# An antibody Fv against the helical face of Neuritin-A

The surface of *Xenopus laevis* Neuritin-A covered by this antibody Fv was mostly helical. It comprised an acidic stretch, an adjoining nonpolar patch and a loop near the C-terminus. All structures and binding outcomes described here were computed, and none was measured.

Target sequence: TGKCDAVFKGLSDCMLTLGDKVANYPQDLEEKKNLDTICSYWDDFHVCTVTALADCQEGAADIWEKLKRQSKNLNIQGSLFELCPGS

Starting design: VH: QVQLVQSGAEVKKPGASVKVSCKASGYTLTYNHINWVRQATGQGLEWMGWIYLNIDKTGYAQKFQGRVTMTRNTSISTAYMELSSLRSEDTAVYYCARRARGIGPYALAYWGQGTTVTVSS VL: QSVLTQPPSVSAAPGQKVTISCSGSSSNIGLLDVSWYQQLPGTAPKLLIYDDSKRPSGIPDRFSGSKSGTSATLGITGLQTGDEADYYCGTVDGSLGGERVFGGGTKLTVL

Folding the sequences together gives this model.
Amino acid sequence: TGKCDAVFKGLSDCMLTLGDKVANYPQDLEEKKNLDTICSYWDDFHVCTVTALADCQEGAADIWEKLKRQSKNLNIQGSLFELCPGS
Amino acid sequence: QVQLVQSGAEVKKPGASVKVSCKASGYTLTYNHINWVRQATGQGLEWMGWIYLNIDKTGYAQKFQGRVTMTRNTSISTAYMELSSLRSEDTAVYYCARRARGIGPYALAYWGQGTTVTVSS
Amino acid sequence: QSVLTQPPSVSAAPGQKVTISCSGSSSNIGLLDVSWYQQLPGTAPKLLIYDDSKRPSGIPDRFSGSKSGTSATLGITGLQTGDEADYYCGTVDGSLGGERVFGGGTKLTVL
């Protein structure tokens, strides 16, 4: 509730930021730039989420597992990030 | 197969700067994200930061913010790490390393051979 | 001081088993995957274990990894003199803005 309520908002902001980056994704990038760009959005998302979870040490693992399941259900890990490390 | 080949050993005086290179080769569609890690003699590993080879994006460890600059030359697939205002504590072997597809996002799967930098008066 | 704590050294005879511990916190090991690196004398580190317990291709199954709570463990069975090396754990720390962190290293001596 207290500190962990702020974590839910932080994780929501991470997802909104990722969505905005994907929606505004530049077209016609060179292949190498395209891959680095996509994977940098994914890396930023990972940093955002682990940073947000750091403040909620009690229950953080449970929250992380729930987020991972929700991201799979929403196909966030889909074909766009398929070639990135950790995808 | 991925190879990371680094520039040769350097000897520097306190107050100088050093620039170490890391050339990546061996693949075409692989994500090119280079991490820099150093190791002082008889000491552990210390992460310095990372750079993407194909876009203008870097991230530095807080300890090195203000002293480290990472750059790249995309046409030759080479990353550079420059450390300024050198002091004796910066004497170390400097490694470049990268992640791999199919390996988790936190593991460094491929490492360069290392570049020894010695700072002495 | 390393964010992750390892014993400075361990030793055992050939054929025996050793474990190397890596203690962290809820912002790193307790939340994120652990990797292990072997550094033979005079060489670059080599990835030994990733995602807490997985071995990359070419790493024999006598090397194992596990994690419980905020601690991780590297296990080595059937010790060989060629295993004499420094071993490092590594992960990412959420409280450090996602920086990579390593343990201080453990020197394995095979007597």

Binder residues carry the prefix VH or VL, and target residues have none. Numbering is sequential along each chain and follows no antibody scheme.

In the starting design, VH faced the acidic stretch. VH N32 and VH N54 hydrogen-bonded to D36, VH Y52 and VH R99 engaged D43, and VH K57 formed a salt bridge with D44. VL L31 and VL L32 covered the nonpolar patch around V50 and L53. Each candidate added a single mutation to the current lead, the best design up to that point.

## The VH loops along the acidic stretch

The first candidate carried VH I55→V, and its predicted binding was weaker than that of the starting design. The CDR-H2 isoleucine had rested against K33 and D36. Valine is one carbon shorter and may have filled that space less well, but the complex could not be modelled reliably enough to check this.

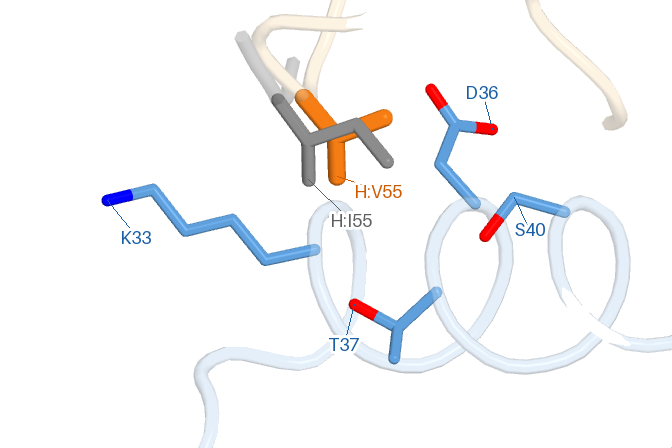
VH I55→V beside K33, D36, T37 and S40, with the old side chain in gray, the new one in orange and target residues in blue. Each close-up shows one of several predicted models, with close polar atoms joined by dashes; the text counts only contacts that most of the models share.

VH P105→Y was superior by the score and gave a new current lead. In CDR-H3, proline had contacted H46 and G86, whereas tyrosine lay against W42, D43 and H46 and hydrogen-bonded to D43. The gain could have come from these contacts or from removing proline, which restricts the backbone; this comparison alone could not separate the two.

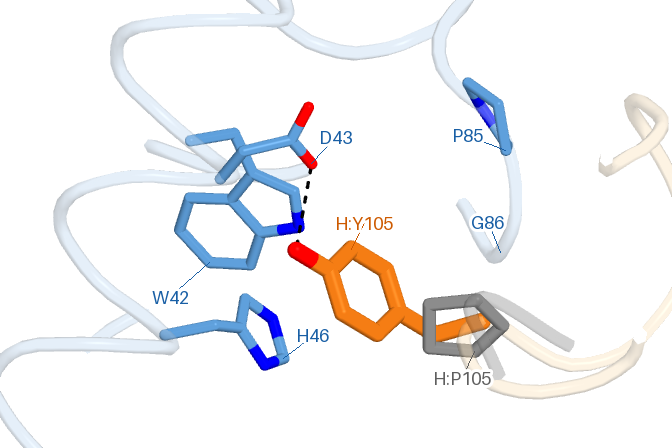
VH P105→Y with target residues W42, D43, H46, P85 and G86.

With VH A100→L, predicted binding was essentially unchanged, and alanine was retained. Both side chains only grazed P85 and G86, so the added bulk apparently found nothing to fill. Elsewhere, VH R101 gained a salt bridge with E82, while VL contacts with V50 and A54 were lost.

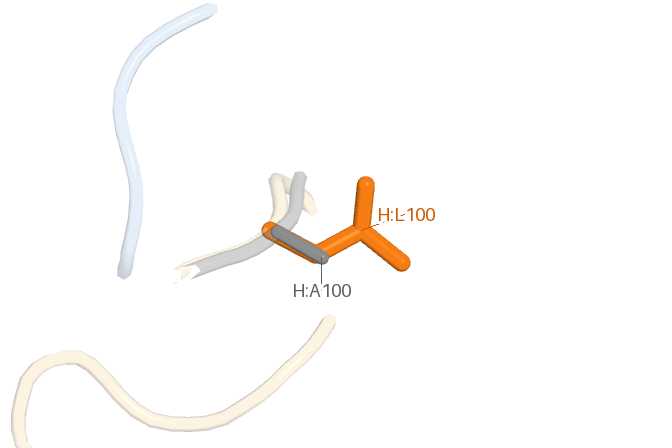
VH A100→L, with no target residue near enough to be drawn.

The candidate bearing VH H33→Q was slightly superior by the score and became the current lead. Histidine and glutamine at this CDR-H1 position each made only marginal contact with D43, so the contacts did not explain the small gain.

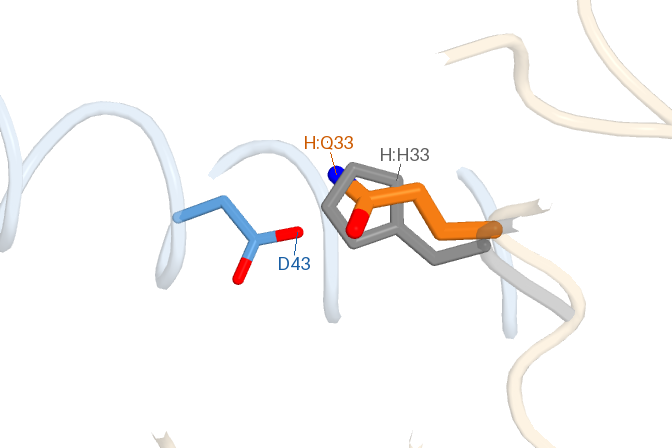
VH H33→Q next to target residue D43.

## CDR-H1 and CDR-H2, from E31 to D43

VH L29→Y was level with the current lead by the score and was not adopted. Leucine had leaned on E31 and K32, while tyrosine merely brushed E31 and L35. Other contacts moved in both directions: VH Y31 gained packing against L35 and D36, and VH Y106 lost a hydrogen bond to H46. The packing of VH L29 therefore seemed dispensable.

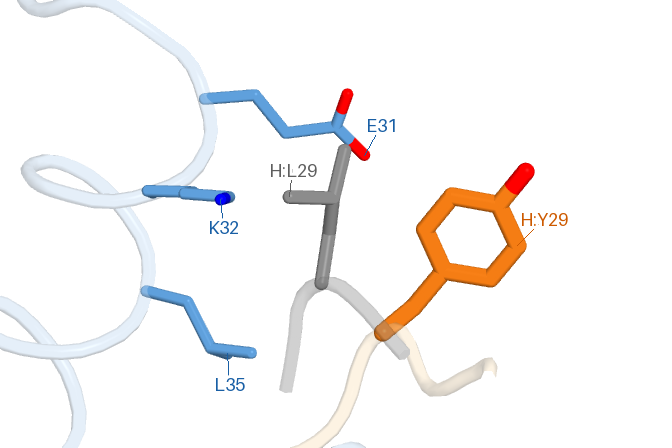
VH L29→Y near target residues E31, K32 and L35.

Predicted binding stayed about the same after VH N54→H, and asparagine remained in place. Histidine gave up the contact with K33 but still lay against K32 and D36, preserving both the backbone and side-chain hydrogen bonds to D36. Either residue can donate a hydrogen bond to a carboxylate, which probably made the exchange tolerable.

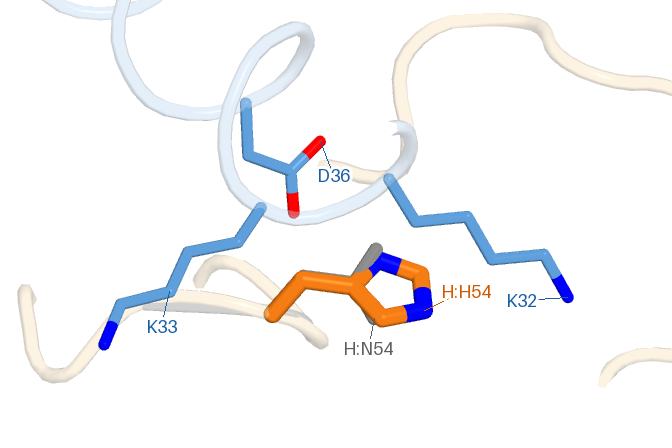
VH N54→H with target residues K32, K33 and D36.

VH I55→H was inferior by the score and was discarded. Where isoleucine had contacted K33 and D36, histidine sat against D36, T37 and S40 and hydrogen-bonded to T37 and S40. Meanwhile, VH Y31 rearranged and lost its hydrogen bond to D43, and VH N54 lost contact with K32. Together with the valine result, this suggested that the size and shape of isoleucine suited the site, and that added polar contacts were no substitute.

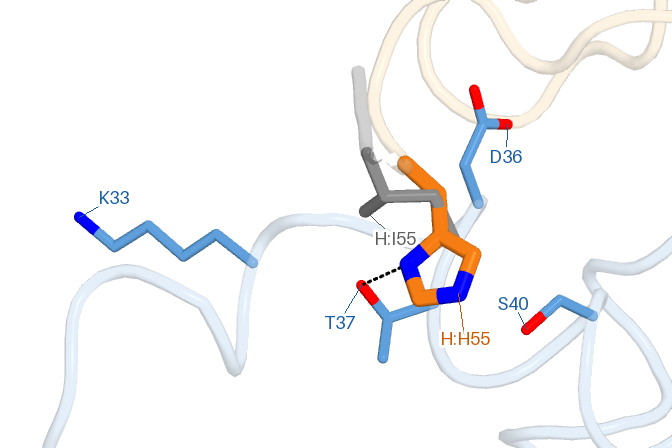
VH I55→H among target residues K33, D36, T37 and S40.

For VH Q33→K, predicted binding was slightly stronger, and the mutation joined VH Y105 in the current lead. Glutamine had scarcely reached D43, whereas lysine formed a salt bridge with it. A long, positively charged side chain plausibly suited this carboxylate better than either glutamine or the original histidine.

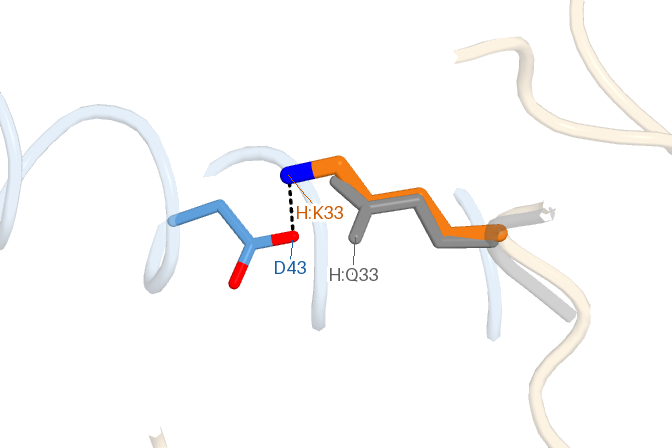
VH Q33→K next to target residue D43.

## CDR-L3 at the nonpolar patch and VH at the helical face

The candidate with VL G94→P was far inferior by the score, so glycine stayed. This CDR-L3 glycine had only skimmed V50, T51 and A54. Proline pressed against V50 and L53, and the Fv shifted on the target. Although some new contacts formed, the hydrogen bonds from VH Y31 to D43 and from VH N32 to D36 disappeared. The bulk and rigidity of proline may have prevented the Fv from seating as before.

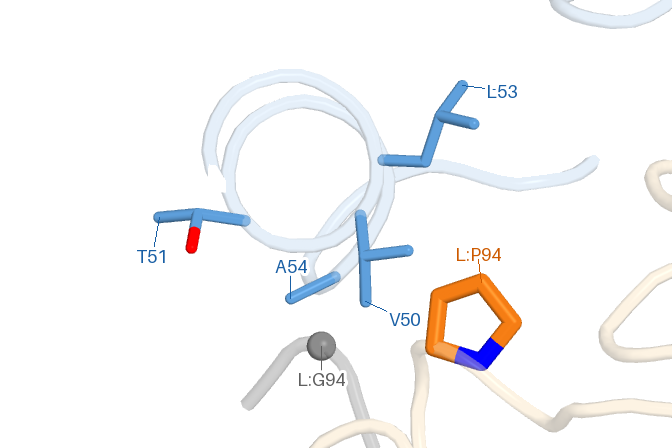
VL G94→P with target residues V50, T51, L53 and A54.

Predicted binding was weaker with VH N54→D, which was not carried forward. Aspartate kept the backbone hydrogen bond to D36 but lost the side-chain one, along with the contact to K33. It also placed a negative charge beside D36. Since histidine had been tolerated here, the likely cause was the replacement of a hydrogen-bond donor with a group that repelled the target carboxylate.

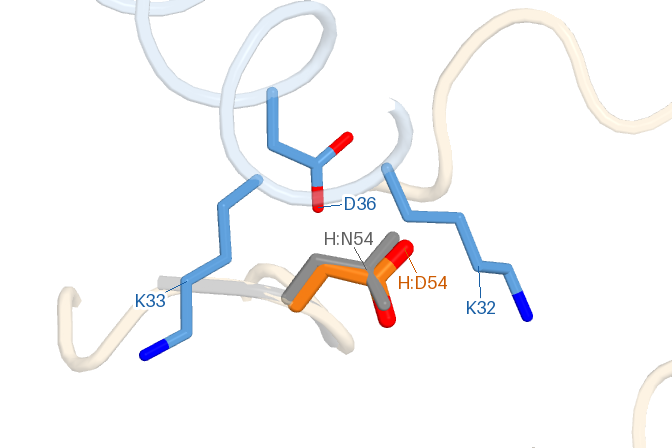
VH N54→D beside target residues K32, K33 and D36.

VH Y105→A made no appreciable difference to predicted binding, and the current lead kept tyrosine. Alanine lost the packing against W42 and D43 and the hydrogen bond to D43, leaving only faint contact with H46, P85 and G86. The tyrosine contacts thus appeared to add little, at least with VH K33 present. The earlier gain at this position may have owed more to the removal of proline.

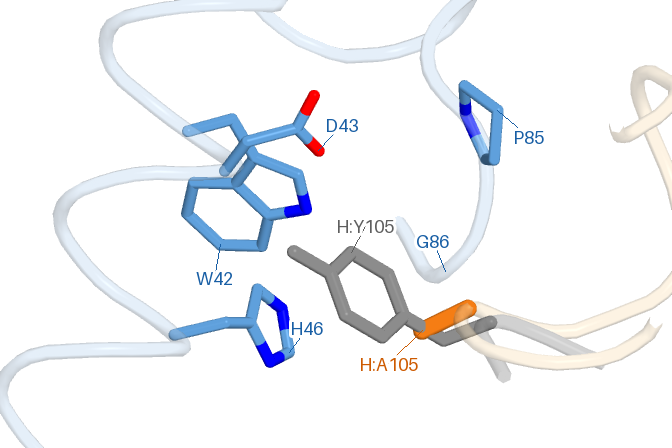
VH Y105→A with target residues W42, D43, H46, P85 and G86.

By the score, VL G94→L was inferior to the current lead, and it was set aside. Leucine settled against V50 and A54, which glycine had hardly touched, but VL L31 and VL L32 both lost their contact with V50. Both replacements of this glycine had added local packing and fared worse, suggesting that the loop needed its small size or its backbone freedom.

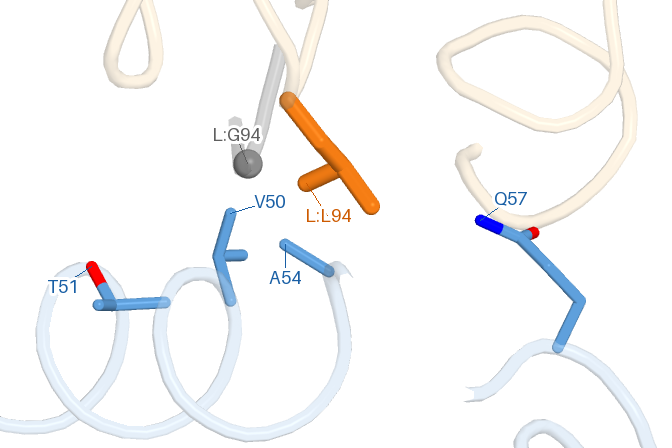
VL G94→L near target residues V50, T51, A54 and Q57.

## VH beside the target's C-terminal loop

The VH Y105→L candidate was comparable to the current lead by the score and did not replace it. Leucine maintained contact with H46 and G86 but not with W42 or D43, and its side chain could form no hydrogen bond. The similar results for tyrosine, alanine and leucine supported the inference that side-chain identity mattered little here once proline was gone.

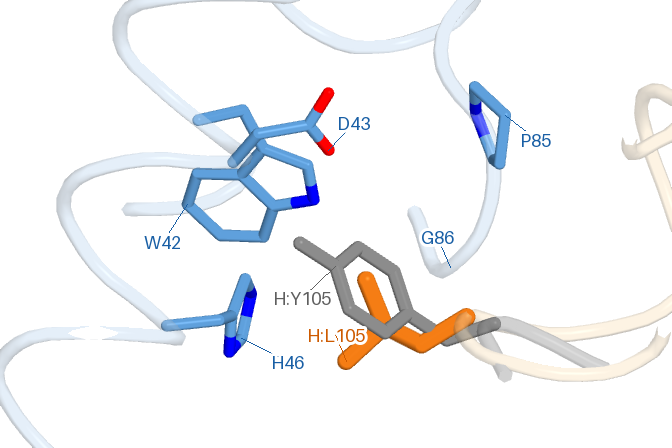
VH Y105→L among target residues W42, D43, H46, P85 and G86.

VH T30→W left predicted binding much as it was, and threonine was kept. Threonine had lightly touched L35, whereas tryptophan reached L83 in the target loop. This nonpolar contact brought no net benefit, perhaps because it was offset by small changes elsewhere, such as VH Y105 losing contact with G86.

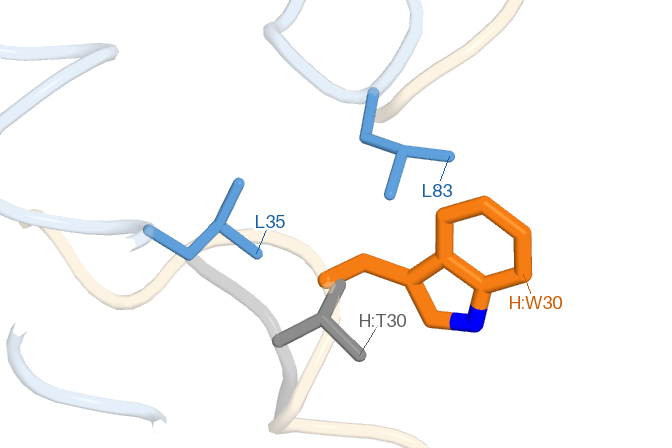
VH T30→W with target residues L35 and L83.

## The interface as a whole

The best design combined VH P105→Y with VH H33→K, the latter reached by way of glutamine. It was far superior to the starting design by the score, and its interface was predicted with moderate confidence.

Final design: VH: QVQLVQSGAEVKKPGASVKVSCKASGYTLTYNKINWVRQATGQGLEWMGWIYLNIDKTGYAQKFQGRVTMTRNTSISTAYMELSSLRSEDTAVYYCARRARGIGYYALAYWGQGTTVTVSS VL: QSVLTQPPSVSAAPGQKVTISCSGSSSNIGLLDVSWYQQLPGTAPKLLIYDDSKRPSGIPDRFSGSKSGTSATLGITGLQTGDEADYYCGTVDGSLGGERVFGGGTKLTVL

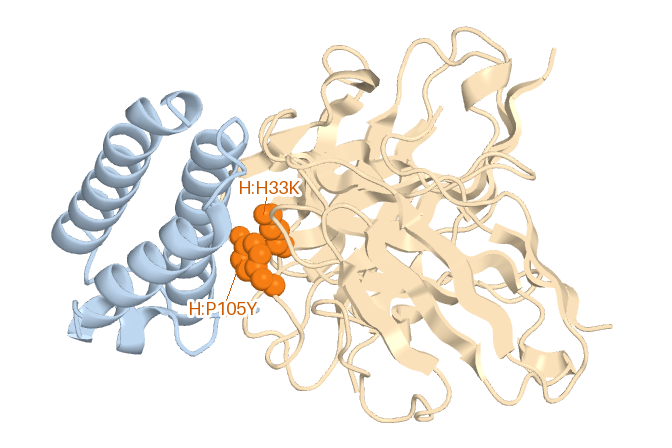
The whole final complex, with the target in pale blue, the binder in pale orange and the changed side chains, VH K33 and VH Y105, as orange spheres.

The predictions favored a binder that met the acidic stretch with hydrogen-bond donors and positive charges. D43 was engaged by VH Y31, VH K33, VH Y52 and VH R99, and D44 by VH K57, although of these only VH position 33 was varied. Near D36, the preference was for a donor such as asparagine or histidine at VH position 54, and for isoleucine over valine or histidine at VH position 55. VH position 105 accepted tyrosine, leucine or alanine. On the nonpolar patch, VL L31 and VL L32 supplied the packing, and glycine was preferred at VL position 94.

Extra bulk at VH positions 29, 30 and 100 offered no predicted advantage. The features the predictions disfavored were a negative charge beside D36, proline at VH position 105, and a bulky or rigid residue in place of VL G94.